Changing a nanobody against the relaxase TraA

The target is the Ti-type conjugative transfer relaxase TraA of Sphingobium yanoikuyae, possibly just one domain of it.

Target sequence: MKGGIHRISSDRFIADWQSSDSQRQALSRSGDHNASGKVREAMAGMAKGLERDPQLESLLRNRTQELGLSSQSGQSLSQDLQRHLGRSLGRGLGL

Starting nanobody, numbered sequentially along the chain: QVQLVESGGGSVQPGESLRLSCQASGRSIEDFAVAWYRQAPGKQRELVARIFIVGYLLYGDSAWGRFTISRDNTRNTVYLQMTSLNVEDTAVYYCNGVGPSGSRGGGPEEYWGRGTQVTVSS

Computed backbone of the complex, before any changes:
Amino acid sequence: MKGGIHRISSDRFIADWQSSDSQRQALSRSGDHNASGKVREAMAGMAKGLERDPQLESLLRNRTQELGLSSQSGQSLSQDLQRHLGRSLGRGLGL
Amino acid sequence: QVQLVESGGGSVQPGESLRLSCQASGRSIEDFAVAWYRQAPGKQRELVARIFIVGYLLYGDSAWGRFTISRDNTRNTVYLQMTSLNVEDTAVYYCNGVGPSGSRGGGPEEYWGRGTQVTVSS
């Protein structure tokens, strides 16, 4: 119940992250900044939740590109993901 | 093959309640982030509610305090319980599901239902 379950869990987190990031961007492009902001805050909550799930965090560290991270900083994955959310609000990042 | 099918729509009077269902087939509902959207005539589609695969809940402004999203894995279904309905809730409601790819490296797969009509009129 361990190995296969852990892969499924990281796949599920990545799917949630990628789909919500796409939804957030689509809502922002359509001008619904309030809804877009709510999605971003839920994503921040997901990232913070990794602080309480070290097994999942460890699995995700091997898949950071799928989460949209270009490099690893040596800080926690939660901090990297939350920082990424903050940066994506500043400007369109290459369309 | 995966399908999402909405049901539970209909005509009601202001103040009444409806429960919408989005039933998955072909895969477990546990694999999907499920969102309810609605689109009224002449308006842009708007997000009503979302339940994340990992269990987080999110509600759009239109749903505040009146709607509840939930998931029942034994029925393979996500629900939207709507209360205190008013005329402005009249719309087609769509279920959207996004889950992991069946193929490695394919990215999340997205599915839409055909929609269910909700009409609130006196």

All structures and outcomes here are computed predictions, and none has been checked by experiment.

Step 1. Q: With the starting nanobody as the parent, what follows from R50->H and L58->Y, both in CDR2? A: Predicted binding is much weaker. In the parent, R50 forms a salt bridge with target D16 and hydrogen bonds with target S19 and Q23, while L58 rests against target K38 and V39. The variant cannot be placed reliably. Histidine's shorter reach and tyrosine's bulk could each contribute.

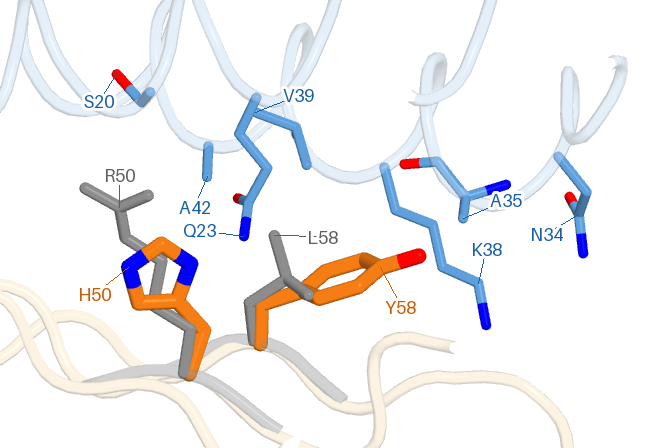
R50->H and L58->Y on the parent's pose near target S20, Q23, K38 and V39, with old side chains gray, new ones orange and target residues blue. Here and below, any dashes link polar atoms that lie close in one sampled model; a bond that most other predictions lack is treated as absent in the text.

Step 2. Q: How does the nanobody fare with A33->V in CDR1 and R104->F in CDR3? A: It ranks far lower than the parent. A33 only grazes target D16 and S19, and R104 has no lasting target contact. No dependable binding geometry emerges. Valine may crowd a tight spot, but the pair does not separate the two effects.

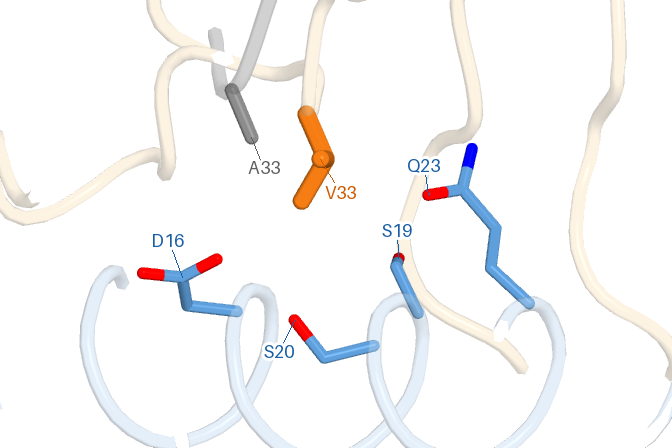
A33->V beside target D16, S19, S20 and Q23.

Step 3. Q: What does P100->L do in CDR3? A: It is expected to reduce affinity. The parent's proline lies against D11, R12 and A15 on a target helix, whereas leucine's placement is uncertain. Proline offers a compact surface and restrains the backbone, so a longer, more flexible residue may sacrifice both fit and loop shape.

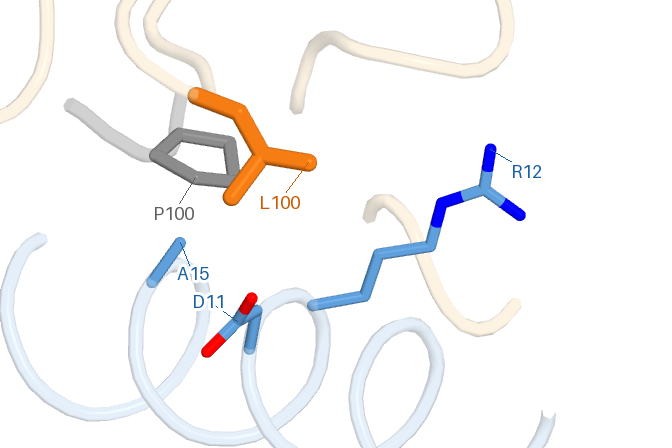
P100->L with target D11, R12 and A15.

Step 4. Q: What is the effect of F52->L in CDR2? A: This change is predicted to destabilize the complex. F52 spans target D16, S20, A42 and M46, but leucine retains only D16. Elsewhere, the nanobody's Y37 loses its hydrogen bond to target Q23, R50 its packing against target S20, and L58 its contact with target K38. The broad ring appears to seat the surrounding interface in a way that leucine cannot.

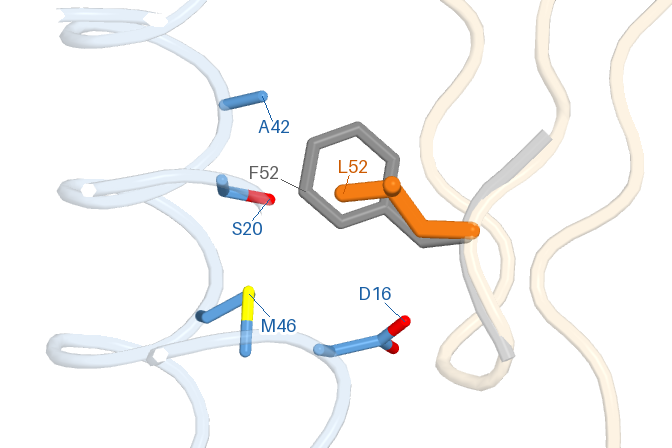
F52->L among target D16, S20, A42 and M46.

Step 5. Q: Where does a variant with Y56->T in CDR2 and P100->F in CDR3 rank? A: Far lower than the parent. Y56 covers target G45 and M46 and hydrogen-bonds to the G45 backbone, while P100 meets target D11, R12 and A15. The new contacts cannot be trusted. Threonine probably lacks tyrosine's reach, and phenylalanine may disturb CDR3 as leucine seemed to, but neither is isolated here.

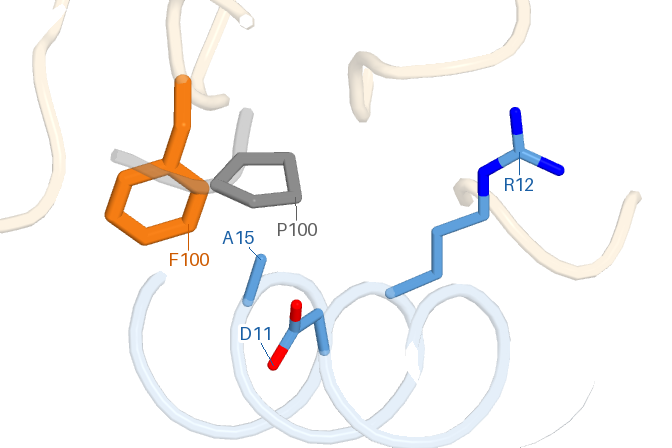
P100->F on the parent's pose, near target D11, R12 and A15.

Step 6. Q: What happens when F52->K in CDR2 accompanies G99->F in CDR3? A: Together they are expected to reduce affinity greatly. Lysine brings a charge to where the F52 ring met the nonpolar target A42 and M46. Phenylalanine adds bulk where G99 just brushed target A15. Either could explain why the model finds no convincing arrangement.

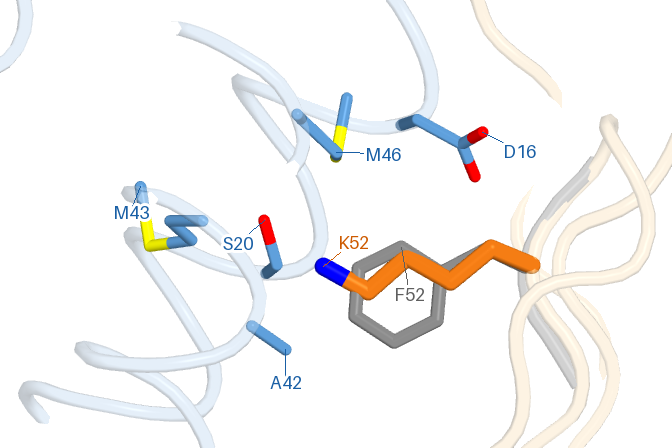
F52->K on the parent's pose, with target D16, S20, A42, M43 and M46.

Step 7. Q: How does I53->V in CDR2 affect the complex? A: It is predicted to destabilize it severely. I53 sits against target R12 and D16, and its backbone hydrogen-bonds to D16. With valine, the binding mode is unresolved. Losing a methyl group might loosen the packing that supports this bond, though the contacts do not explain so large an effect.

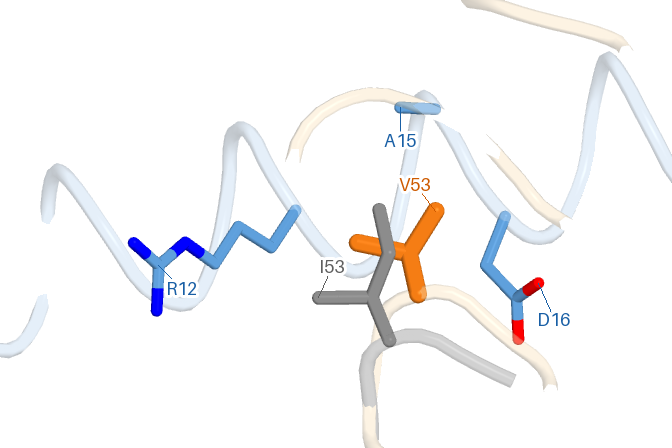
I53->V next to target R12, A15 and D16.

Step 8. Q: What comes of combining A35->E, at the end of CDR1, with L58->A in CDR2? A: Predicted binding becomes far weaker. A35 makes only glancing contact with target Q23, and L58 covers target K38 and V39. The variant has no reliable fit. Glutamate may force a charge into a confined space, and alanine may leave the K38 and V39 patch uncovered, but their shares are unknown.

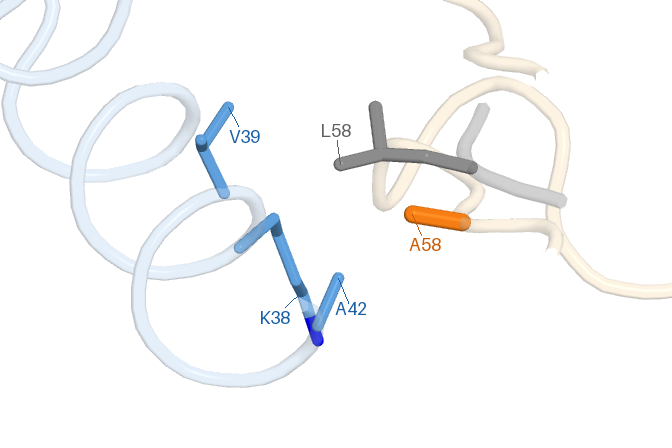
L58->A facing target K38, V39 and A42.

Step 9. Q: How does D31->L in CDR1 compare with the parent? A: It ranks lower. D31 forms a salt bridge with target R12, and the leucine variant is not placed with any certainty. Leucine's side chain offers neither a charge nor a hydrogen-bond acceptor, so the likely cost is the loss of a polar partner for that arginine.

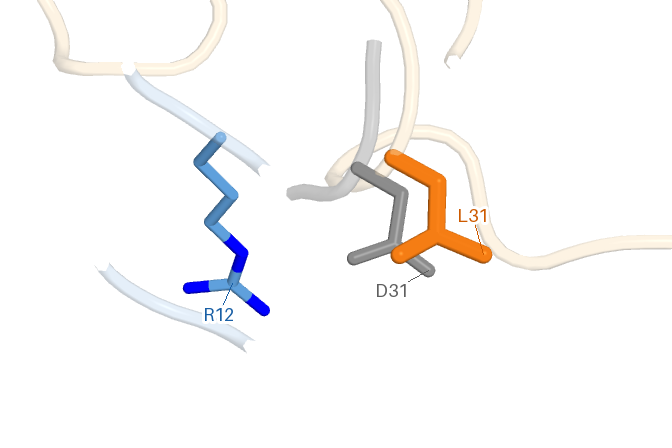
D31->L near target R12.

Step 10. Q: What does F52->A do in CDR2? A: A large reduction in affinity is expected. Alanine removes the ring that lay across target D16, S20, A42 and M46, and no credible geometry remains. Since leucine costs less than alanine, the trend suggests that this position needs enough nonpolar surface to bridge the two helical stretches of the target.

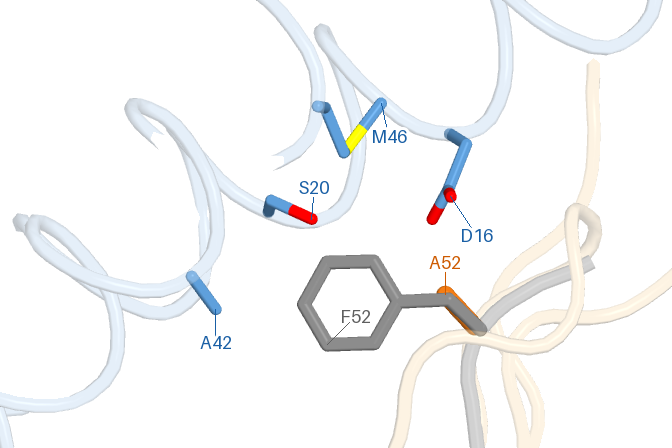
F52->A with target D16, S20, A42 and M46.

Step 11. Q: And V54->K, also in CDR2? A: Predicted binding is weaker. V54 touches target M46, and its backbone hydrogen-bonds to target D16. Lysine might in principle pair with D16, but no trustworthy structure shows this. A long, charged side chain probably suits the methionine less well than compact valine does.

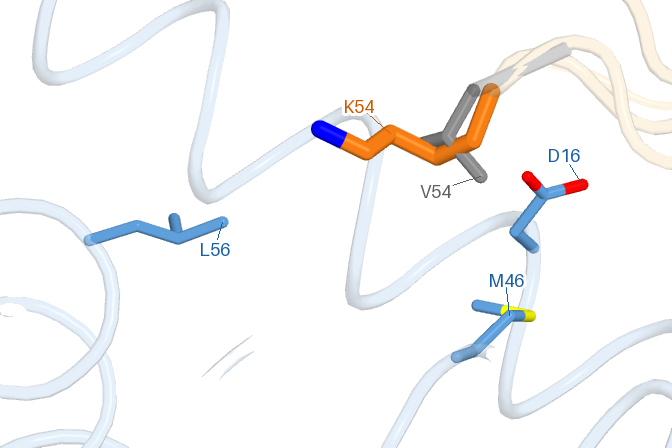
V54->K near target D16, M46 and L56.

Step 12. Q: What is the result of R50->H alone? A: It is predicted to destabilize the complex. The variant's orientation is uncertain, but histidine, short and mostly neutral, is unlikely to reproduce arginine's links to target D16, S19 and Q23. The drop is smaller than in step 1, which suggests that L58->Y adds a cost of its own there.

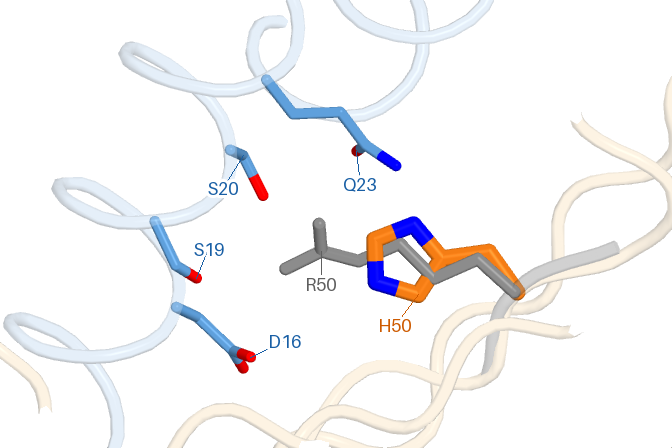
R50->H facing target D16, S19, S20 and Q23.

Step 13. Q: How does the design respond to G99->I in CDR3? A: It ranks much lower. G99 lies just within reach of target A15, and with isoleucine the model settles on no clear complex. A bulky, branched side chain may not fit here or may distort the loop. The same reading would suit phenylalanine in step 6.

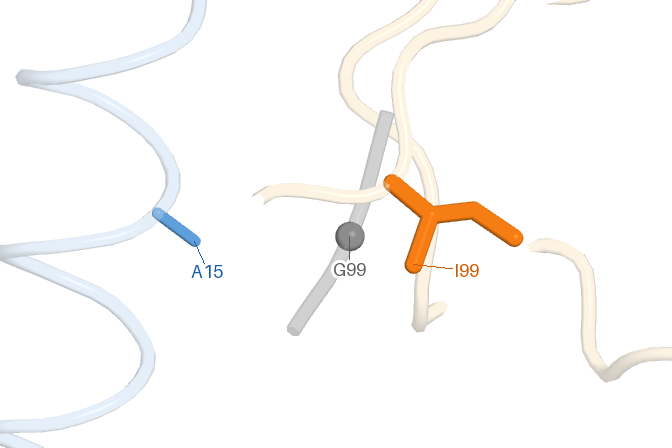
G99->I beside target A15.

Step 14. Q: What follows from R50->S with I53->L, both in CDR2? A: The pair is expected to reduce affinity. Serine lacks the charge and length with which R50 engages target D16, S19 and Q23. Leucine keeps the volume of I53 against target R12 and D16 but shifts its branch. The resulting contacts are unclear, and since losing the arginine could account for the drop, leucine's own effect remains open.

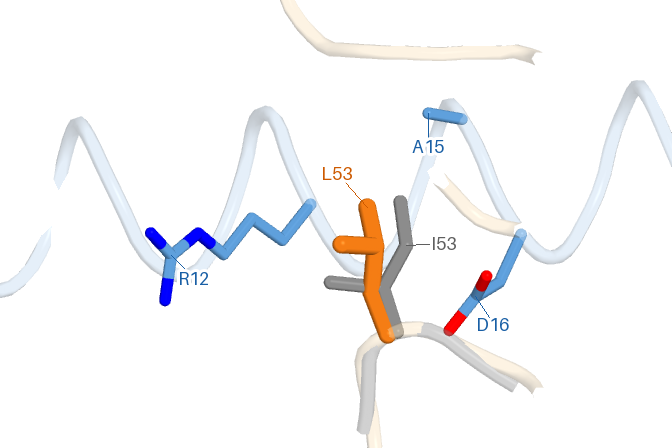
I53->L near target R12, A15 and D16.

Step 15. Q: What is the effect of A33->Y in CDR1? A: Predicted binding is much weaker. A33 sits at the edge of contact with target D16 and S19, and the tyrosine variant finds no dependable position. Together with step 2, this suggests that the light contact reflects a small side chain in a narrow space, with little room to grow.

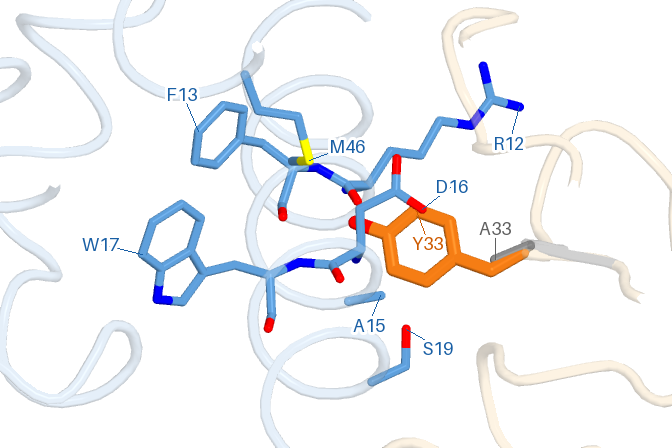
A33->Y on the parent's pose, near target R12, A15, D16, W17 and S19.

Step 16. Q: What is the effect of G99->A in CDR3? A: Predicted binding is much stronger, and this variant becomes the parent. Alanine only skims target A15, just as glycine did, so the contacts do not explain the gain. One possibility is that a methyl group restricts the flexible backbone and steadies CDR3, without the crowding suspected for isoleucine and phenylalanine.

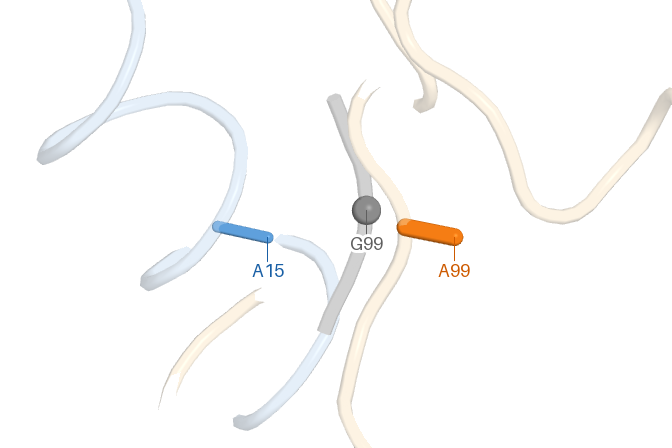
G99->A beside target A15.

Step 17. Q: With A99 in place, how do D31->N in CDR1 and R104->Y in CDR3 fare? A: They are expected to enhance affinity, and both pass into the new parent. N31 hydrogen-bonds to target R12 in place of the D31 salt bridge, staying polar where leucine did not. Y104 leans against target R7, whereas R104 had no persistent partner. An aromatic ring plausibly suits an arginine better than another positive charge does, but neither change can take sole credit.

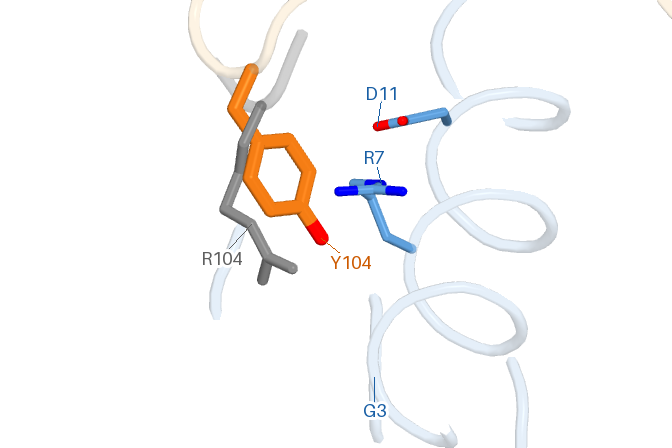
R104->Y with target G3, R7 and D11.

Step 18. Q: What happens with L58->P in CDR2 and the reversion Y104->R in CDR3? A: The variant ranks far lower, so the parent keeps L58 and Y104. Those residues meet the target at K38 and V39, and at R7, respectively, and without them the placement is unreliable. Proline may distort the strand next to the nanobody's Y59, whose backbone hydrogen-bonds to target K38. Losing the tyrosine may also contribute.

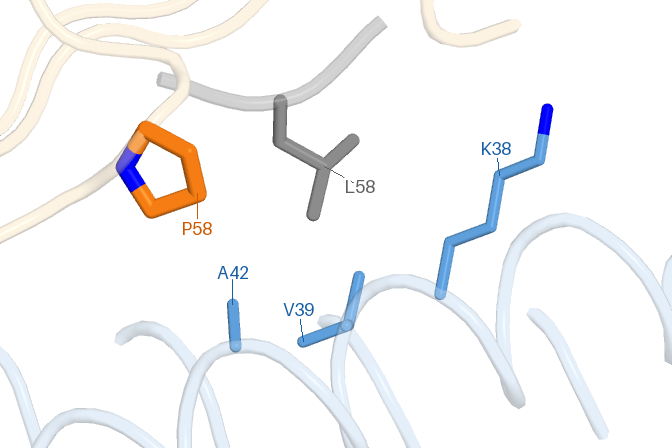
L58->P on the parent's pose, near target K38, V39 and A42.

Step 19. Q: What does L58->V do in CDR2? A: It is predicted to stabilize the complex and is kept. Valine preserves leucine's contacts with target K38 and V39, and the nanobody's Y56 now also reaches target A42. Framework D61 comes close to target D32, a potentially unfavorable meeting of like charges. Valine favors strands and may allow a closer fit, while still supplying the nonpolar surface that alanine largely lacks.

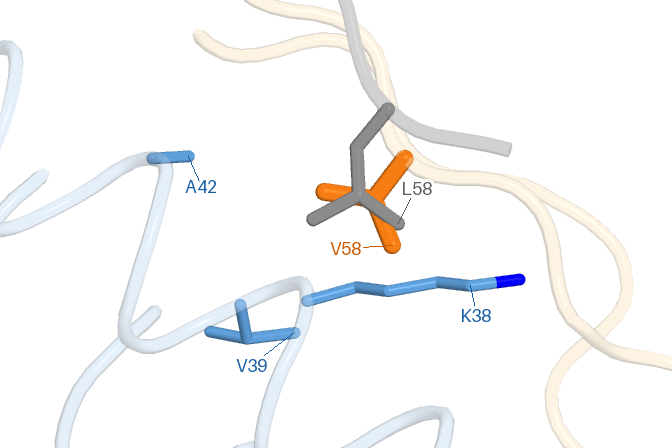
L58->V facing target K38, V39 and A42.

The best design overall carries D31->N, L58->V, G99->A and R104->Y. It ranks far higher than the starting nanobody, and its interface is modelled with confidence.

Final sequence: QVQLVESGGGSVQPGESLRLSCQASGRSIENFAVAWYRQAPGKQRELVARIFIVGYLVYGDSAWGRFTISRDNTRNTVYLQMTSLNVEDTAVYYCNGVAPSGSYGGGPEEYWGRGTQVTVSS

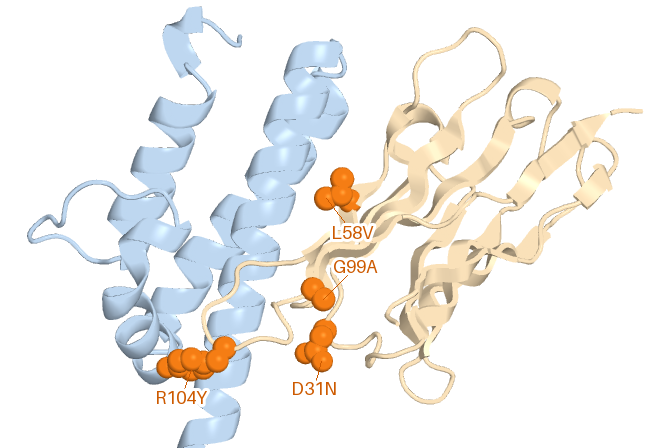
The whole final complex, with the target pale blue, the nanobody pale orange and the side chains that differ from the start shown as orange spheres.

The predictions favor a binder whose CDR2 carries the center of the interface. That means a long, positive R50 for target D16, S19 and Q23, and an aromatic F52 reaching from target D16 and S20 to A42 and M46. Nonpolar I53 and V54 present their backbones to target D16. Y56 covers target A42, G45 and M46, although it is never changed alone, and compact V58 suits target K38 and V39.

Around that center, the models favor polar partners for target R12, supplied by E30 and N31 in the final design. CDR3 does best with a small A99 and a rigid P100 near target A15, with Y104 supported only in combination with N31. The framework also contributes: Y37 hydrogen-bonds to target Q23, L47 touches target Q23 and L27, and D61 engages target N34 and K38.

In the nanobody, the predictions argue against shrinking F52 or I53, replacing R50, or putting lysine at 54 or leucine at 31 or 100. They also disfavor bulk at 33 and 99, where a faint contact in the parent does not seem to mean much spare room.